Biochemist: A tryptophan on a helix, surrounded by acidic residues, stands out on this bacterial MmcQ/YjbR family DNA-binding protein. The target's sequence is MTFDEVRQIVLAWRGVEEGTSYGTPALKVRRKILARLREDGDTLVVKGVGPDERAWLIESEPDVYYVTDHYVGWPIVLVRLSAASPDAVTNLLRREWEAIVPAKWREAGDAS

Our nanobody starts as QVQLQESGGGLVQAGDSLRLSCTTSGSGIRVYDMGWFRQAPGEEREFGASIKRSGKTHYADSVKGRFTISRDNAKNTVYLQMNSLKAEDTAVYYCAAHITPLVTGSPGRLYWGQGTQVTVSS

The two are predicted to dock like this:
Amino acid sequence: MTFDEVRQIVLAWRGVEEGTSYGTPALKVRRKILARLREDGDTLVVKGVGPDERAWLIESEPDVYYVTDHYVGWPIVLVRLSAASPDAVTNLLRREWEAIVPAKWREAGDAS
Amino acid sequence: QVQLQESGGGLVQAGDSLRLSCTTSGSGIRVYDMGWFRQAPGEEREFGASIKRSGKTHYADSVKGRFTISRDNAKNTVYLQMNSLKAEDTAVYYCAAHITPLVTGSPGRLYWGQGTQVTVSS
């Protein structure tokens, strides 16, 4: 998938806005980073992924997931969007969105 | 939430074999990718092996060729056959279950067993 596809999916979620972070595109909710595109234009910085789950993802799909030394101490996984499935990326981002937003935003059937 | 119970750990000699079992309760294992992590004293927990719902397996380099993961969905059990054990295989072994949700708002998680001790002496 591409970052444009990520953007189209995630901007539909309540409170999500586009901005920049460290000079590259970022998606934000309640002024918190939900996702950021790296300078290579293909790697998405995804939050809310602890070290054990990150190890699982990397070992299971090393062409999709990785981490660098800069990120290893943080609950972050790096995702190669060109190799990633849309469902996998959407699920990880939805999980982080739910961790950021109020519980009432997560209720079904409320368009406001 | 799935609950996981490991068994089959113990004290063995270097070069021996040992088979670990992990039985689930709640949901059956057919909906999970299953795996094993291990943690030596004073070390971080590390990935050992995984087996997908499809039966596809993945191994850490340190155990590849010596360990075999398998699953029996009818018994809700995953196994780790450990051959040619070395002193460096001494660790607590944790069963793990992972599912990527198919429905928005139902995020994936790693679920953990309590661990079983494996000690390999010279």
């Amino acid at each position: 998938m591409t970052f444009d596809e990520v953007r189209q999916i995630v901007l539909a979620w309540r409170g999500v806005e586009e901005g920049t972070s460290y000079g590259t595109p970022a998606l934000k909710v309640r002024r918190k980073i939900l996702a950021r595109l790296r300078e290579d234009g293909d790697t998405l910085v995804v939050k809310g992924v602890g070290p054990d789950e990150r190890a699982w993802l990397i070992e299971s799909e090393p062409d999709v997931y990785y981490v660098t030394d800069h990120y290893v101490g943080w609950p972050i996984v790096l995702v190669r969007l060109s190799a990633a499935s849309p469902d996998a990326v959407t699920n990880l981002l939805r999980r982080e969105w739910e961790a950021i937003v109020p519980a009432k935003w997560r209720e079904a059937g409320d368009a406001s | 939430q799935v609950q996981l119970q490991e068994s089959g750990g113990g004290l063995v000699q270097a070069g021996d074999s040992l088979r670990l079992s992990c039985t689930t309760s709640g949901s059956g294992i057919r909906v999970y990718d299953m795996g094993w992590f291990r943690q030596a004293p004073g070390e971080e927990r590390e990935f050992g092996a995984s087996i997908k719902r499809s039966g596809k397996t993945h191994y850490a380099d340190s155990v590849k060729g010596r360990f075999t993961i398998s699953r029996d969905n009818a018994k809700n059990t995953v196994y780790l056959q450990m051959n040619s054990l070395k002193a460096e295989d001494t660790a607590v072994y944790y069963c793990a279950a992972h599912i990527t949700p198919l429905v928005t708002g139902s995020p994936g998680r790693l679920y953990w067993g309590q661990g079983t001790q494996v000690t390999v002496s010279s």

Structural biologist: That tryptophan is the target's Trp56, numbering each chain sequentially rather than by an antibody scheme. Every structure and binding effect here is computed, not measured.

Biochemist: What does the nanobody gain or lose from D33H with S50Y?

Structural biologist: Asp33 in CDR1 and Ser50 in CDR2 have no assignable contacts, since the starting design has no reliable pose. The variant is a poorer predicted binder. It also lacks a pose, leaving the loss unexplained.

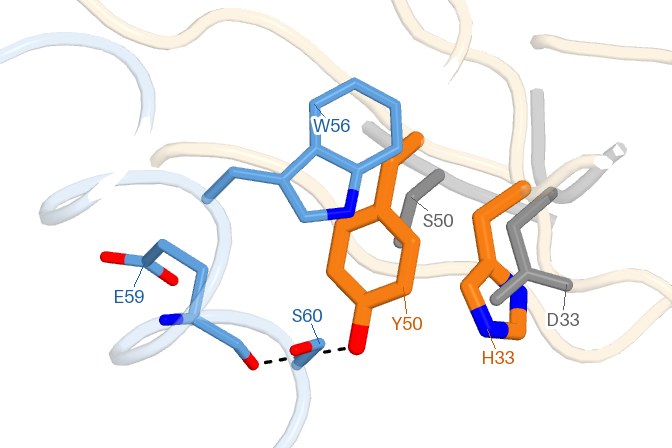
S50Y and D33H near target Trp56, Glu59 and Ser60, with old side chains gray, new ones orange and target residues blue. Dashes in these pictures mark polar contacts in a single prediction; some don't hold up in repeat predictions, and the text doesn't count them.

Biochemist: And H58R, in CDR2?

Structural biologist: His58 likewise has no known partner. The predicted effect is positive, and this becomes the parent sequence. A pose emerges, with Arg58 hydrogen-bonding to the backbone of target Glu59 and lying against Ser60 and Pro62. Its reach and charge may suit this acidic stretch.

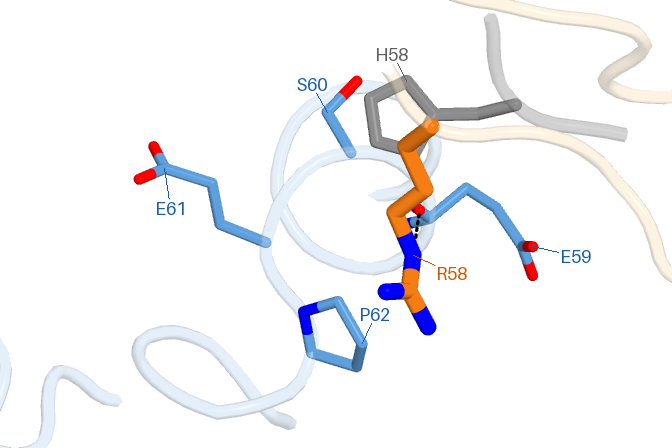
H58R beside target Glu59, Ser60, Glu61 and Pro62.

Biochemist: What about R58H together with P101D?

Structural biologist: Arg58 has those contacts, while Pro101 in CDR3 grazes target Asn91. Predicted binding is essentially unchanged, so the parent stays. His58 bonds to the backbone of target Ser60, Asp101 grazes Asn91, and the nanobody's Arg109 leaves target Arg95. In this context, histidine apparently serves too.

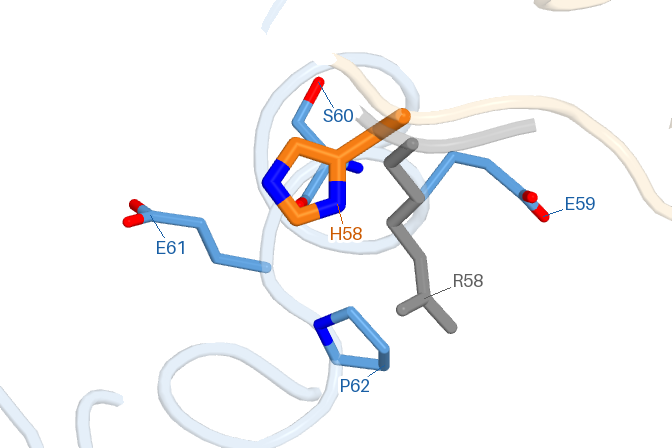
R58H beside target Glu59, Ser60, Glu61 and Pro62.

Biochemist: How does L110F fare?

Structural biologist: Leu110 in CDR3 rests against target Asp52 and Trp56. The result is a predicted loss. No dependable pose remains; perhaps a rigid ring fits there less well than leucine.

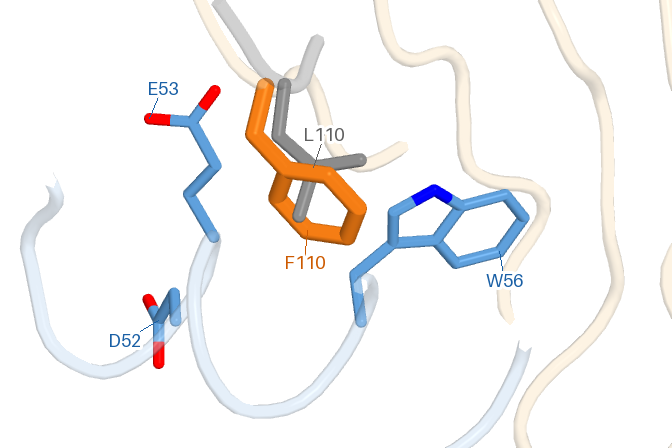
L110F with target Asp52, Glu53 and Trp56.

Biochemist: Suppose R58V is paired with L110K.

Structural biologist: That replaces both the backbone-bonding Arg58 and the leucine against target Trp56. The modelled interface deteriorates sharply, and placement becomes uncertain. Valine's side chain cannot hydrogen-bond and lysine puts charge at a packing position, so either could be responsible.

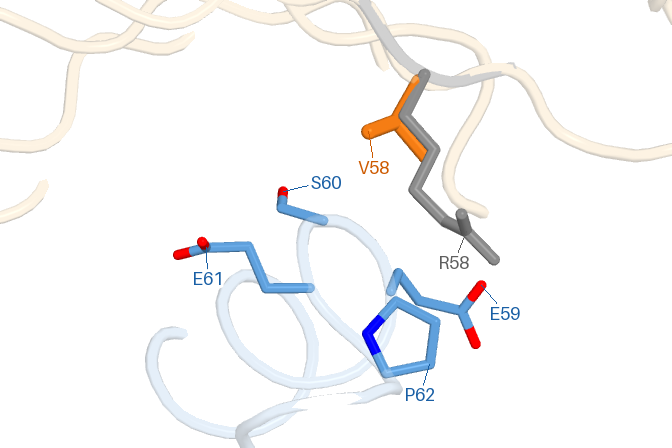
R58V overlaid on the earlier pose, near target Glu59, Ser60, Glu61 and Pro62.

Biochemist: And G35L with H98N?

Structural biologist: Gly35 in CDR1 brushes target Trp56, while His98 in CDR3 contacts that ring and hydrogen-bonds to Glu53. This is a much poorer predicted binder, with no settled pose. Leucine may crowd the tryptophan, or asparagine may cover it less well.

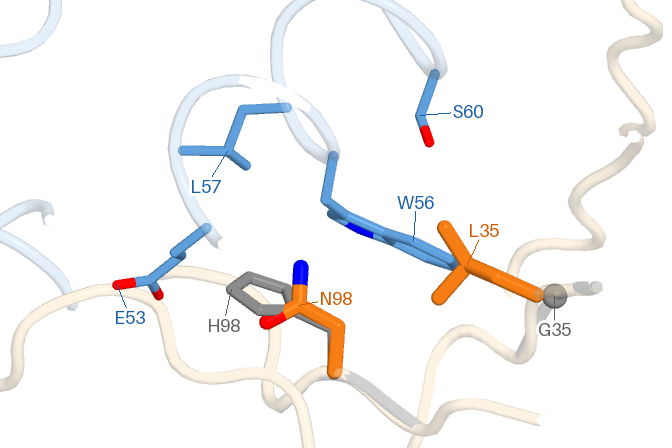
H98N and G35L overlaid on the earlier pose, near target Glu53, Trp56, Leu57 and Ser60.

Biochemist: What happens with two tryptophans, H98W and L110W?

Structural biologist: His98 and Leu110 both lie against target Trp56. The predicted effect is strongly negative. The nanobody no longer docks convincingly, possibly because there is too little room for two large rings.

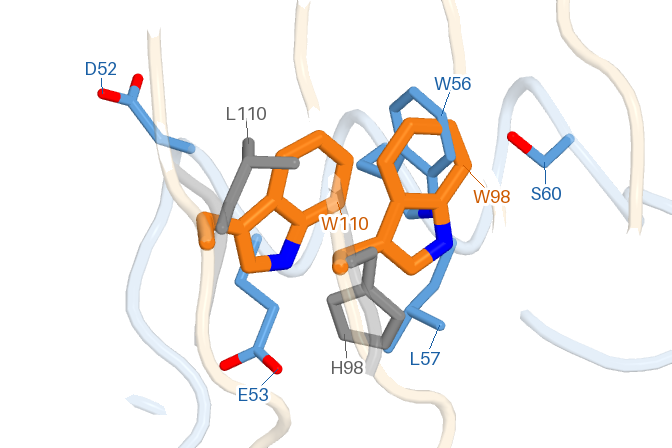
L110W and H98W overlaid on the earlier pose, near target Asp52, Glu53, Trp56, Leu57 and Ser60.

Biochemist: What about H98M alone?

Structural biologist: This isolates the histidine touching target Glu53 and Trp56. There is a large predicted loss, and the pose goes too. Methionine can pack but cannot reproduce the hydrogen bond. Taken with the asparagine and tryptophan variants, this suggests a need for a compact polar ring.

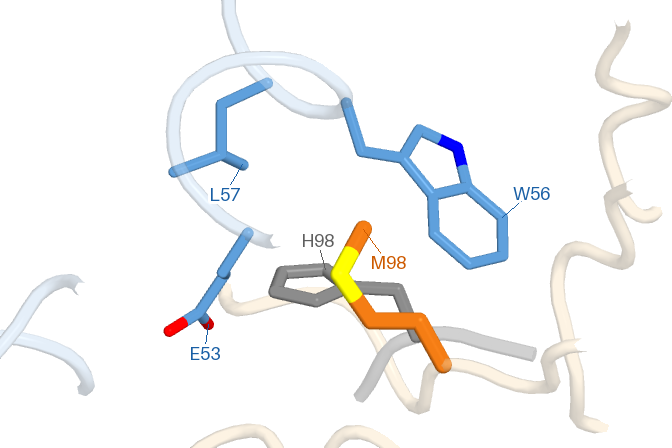
H98M with target Glu53, Trp56 and Leu57.

Biochemist: And G108D, also in CDR3?

Structural biologist: Gly108 has no persistent target contact. The variant is a poorer predicted binder, without a clear pose. Contacts don't explain that, though added negative charge might be unwelcome near an acidic surface.

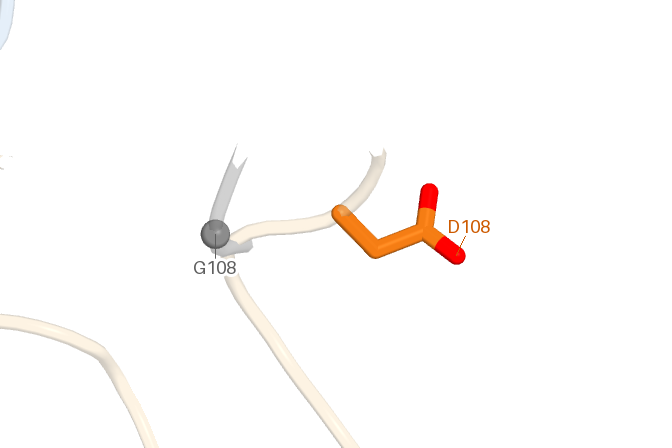
G108D overlaid on the earlier pose, with no target residue close enough to be drawn.

Biochemist: How about K52D with R109I?

Structural biologist: Lys52 in CDR2 forms a salt bridge with target Glu61. Arg109 forms one with target Glu53, bonds to the backbone of Gly48 and lies against the like-charged Arg95. The modelled interface deteriorates, leaving no firm pose. Both bridging charges are gone, one reversed, which plausibly explains it.

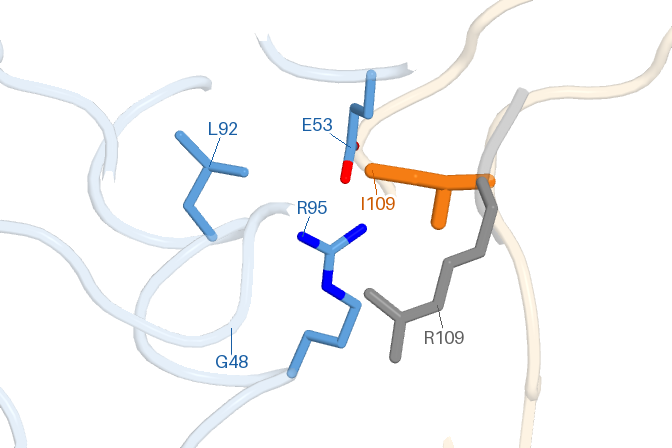
R109I with target Gly48, Glu53, Leu92 and Arg95.

Biochemist: What does the isomer swap L110I do?

Structural biologist: It reshapes the side chain against target Asp52 and Trp56. The predicted effect is negative, and docking becomes unreliable. With phenylalanine also unfavorable, leucine's shape seems to matter beyond its hydrophobicity.

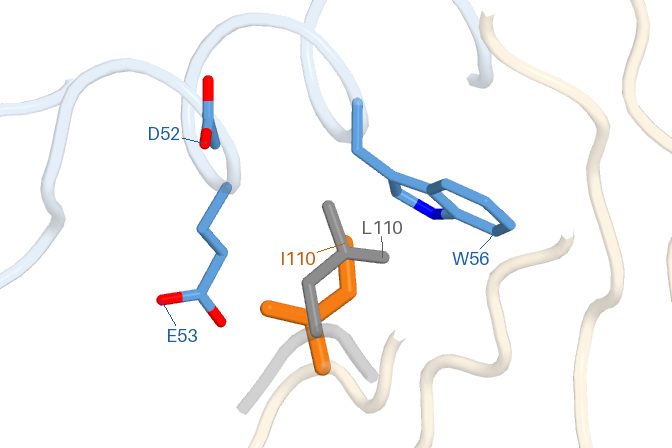
L110I with target Asp52, Glu53 and Trp56.

Biochemist: And S50I, T100I and L110S together?

Structural biologist: Ser50 lightly touches target Trp56 and Ser60, Thr100 in CDR3 skims Ala88 and Asn91, and Leu110 meets Asp52 and Trp56. This is a far poorer predicted binder, with no trustworthy pose. Losing leucine is a plausible cause, but the three mutations cannot be separated.

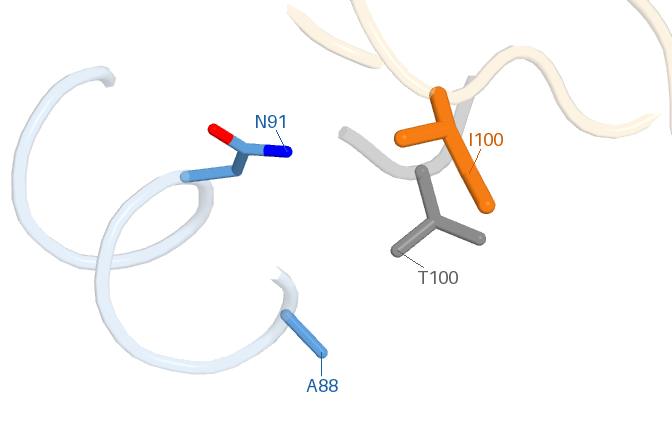
T100I with target Ala88 and Asn91.

Biochemist: What comes of S50Y with R109Q?

Structural biologist: Ser50 sits at the edge of target Trp56, and Arg109 pairs with Glu53. The outcome is a predicted loss, with the pose unresolved. Tyrosine may be too bulky, or neutral glutamine may be a weak substitute in that charge pair.

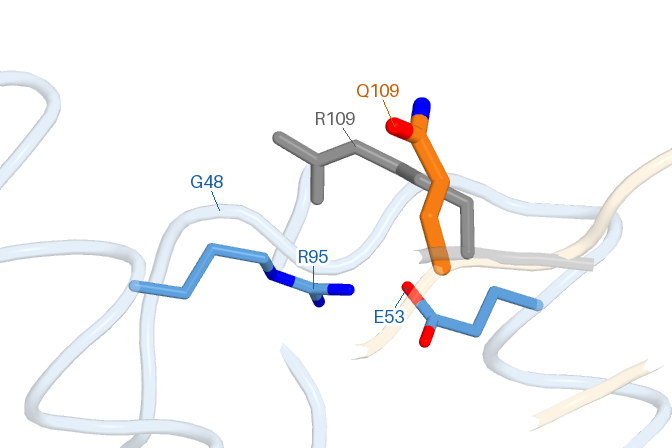
R109Q with target Gly48, Glu53 and Arg95.

Biochemist: And T100W with P101L?

Structural biologist: Thr100 and Pro101 only graze target Asn91, with Thr100 also near Ala88. The modelled interface improves, making this the parent sequence. Trp100 packs against target Leu57, Ala88, Asn91 and Leu92, while Leu101 meets Asn91 and the nanobody's Leu102 leaves it. Covering that largely nonpolar patch probably helps, though neither mutation is isolated.

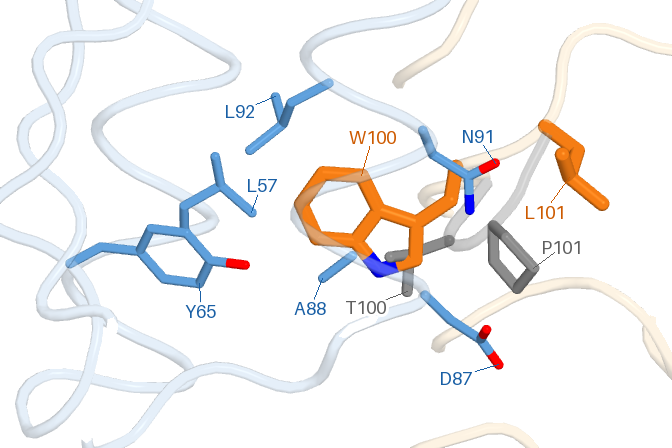
T100W and P101L with target Leu57, Tyr65, Asp87, Ala88, Asn91 and Leu92.

Biochemist: What about Y32K with R58H?

Structural biologist: Tyr32 in CDR1 has no lasting contact, and Arg58 now rests on target Ser60 and Pro62. There is a large predicted gain, and both mutations enter the parent sequence. The pose shifts: His58 bonds to the backbone of target Ser60, framework Phe37 and Arg45 engage target Asp52, and framework Phe47 meets Trp56. His98 stops packing against target Glu53, and Trp100 leaves Leu57 and Ala88. Lys32 has no steady partner, so the new framework contacts may explain the gain, without showing which mutation brings them about.

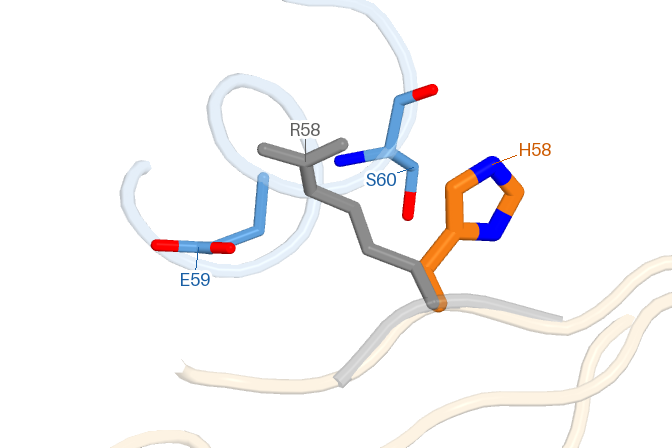
R58H near target Glu59 and Ser60, with the old binder overlaid on the new pose.

Biochemist: And W100T, L101D and G108T?

Structural biologist: Trp100 now packs against and hydrogen-bonds to target Asn91, Leu101 has no stable contact, and Gly108 bonds to Asn91 through its backbone. The variant is a better predicted binder and becomes the parent sequence. Thr108 keeps that backbone bond, while Thr100 and Asp101 hold no steady contacts. The contacts don't account for the gain, but Trp100 appears dispensable in this pose.

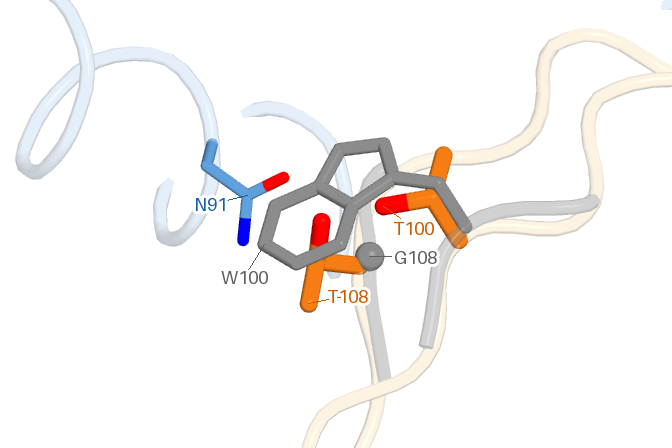
G108T and W100T with target Asn91.

Biochemist: Which design is best overall?

Structural biologist: That last one, a far better predicted binder than the start, with a confidently modelled interface. Its net mutations are Y32K, P101D and G108T, giving QVQLQESGGGLVQAGDSLRLSCTTSGSGIRVKDMGWFRQAPGEEREFGASIKRSGKTHYADSVKGRFTISRDNAKNTVYLQMNSLKAEDTAVYYCAAHITDLVTGSPTRLYWGQGTQVTVSS

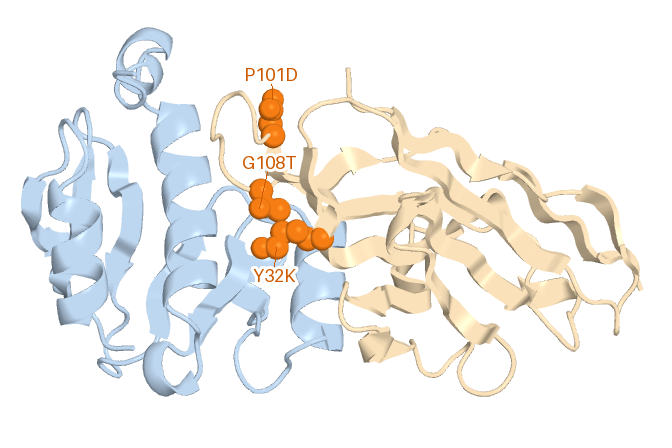
The final complex, with the target pale blue, the binder pale orange and side chains differing from the start as orange spheres.

Biochemist: So what does this target want from a binder?

Structural biologist: The predictions favor enclosing target Trp56 with the nanobody's Asp33, Phe37, Phe47, Ser50, His98 and Leu110. The clearest preferences are leucine at 110 and histidine at 98, which also hydrogen-bonds to target Glu53.

Around that core, they favor positive side chains facing the target's acids: Arg45 with Asp52, Lys52 with Glu61, and Arg109 with Glu98. Position 58 suits a hydrogen-bond donor, histidine or arginine, that reaches the target's backbone. The nanobody's Trp112 adds packing on target Asp52, Pro107 rests on target Arg94, Arg95 and Glu98, and the backbone at 108 holds target Asn91.

They disfavor replacing His98 or Leu110, and aspartate at 108. Bulk at 35 or 50 and removing the positive charges at 52 or 109 also look risky, although those appear only in combined mutations.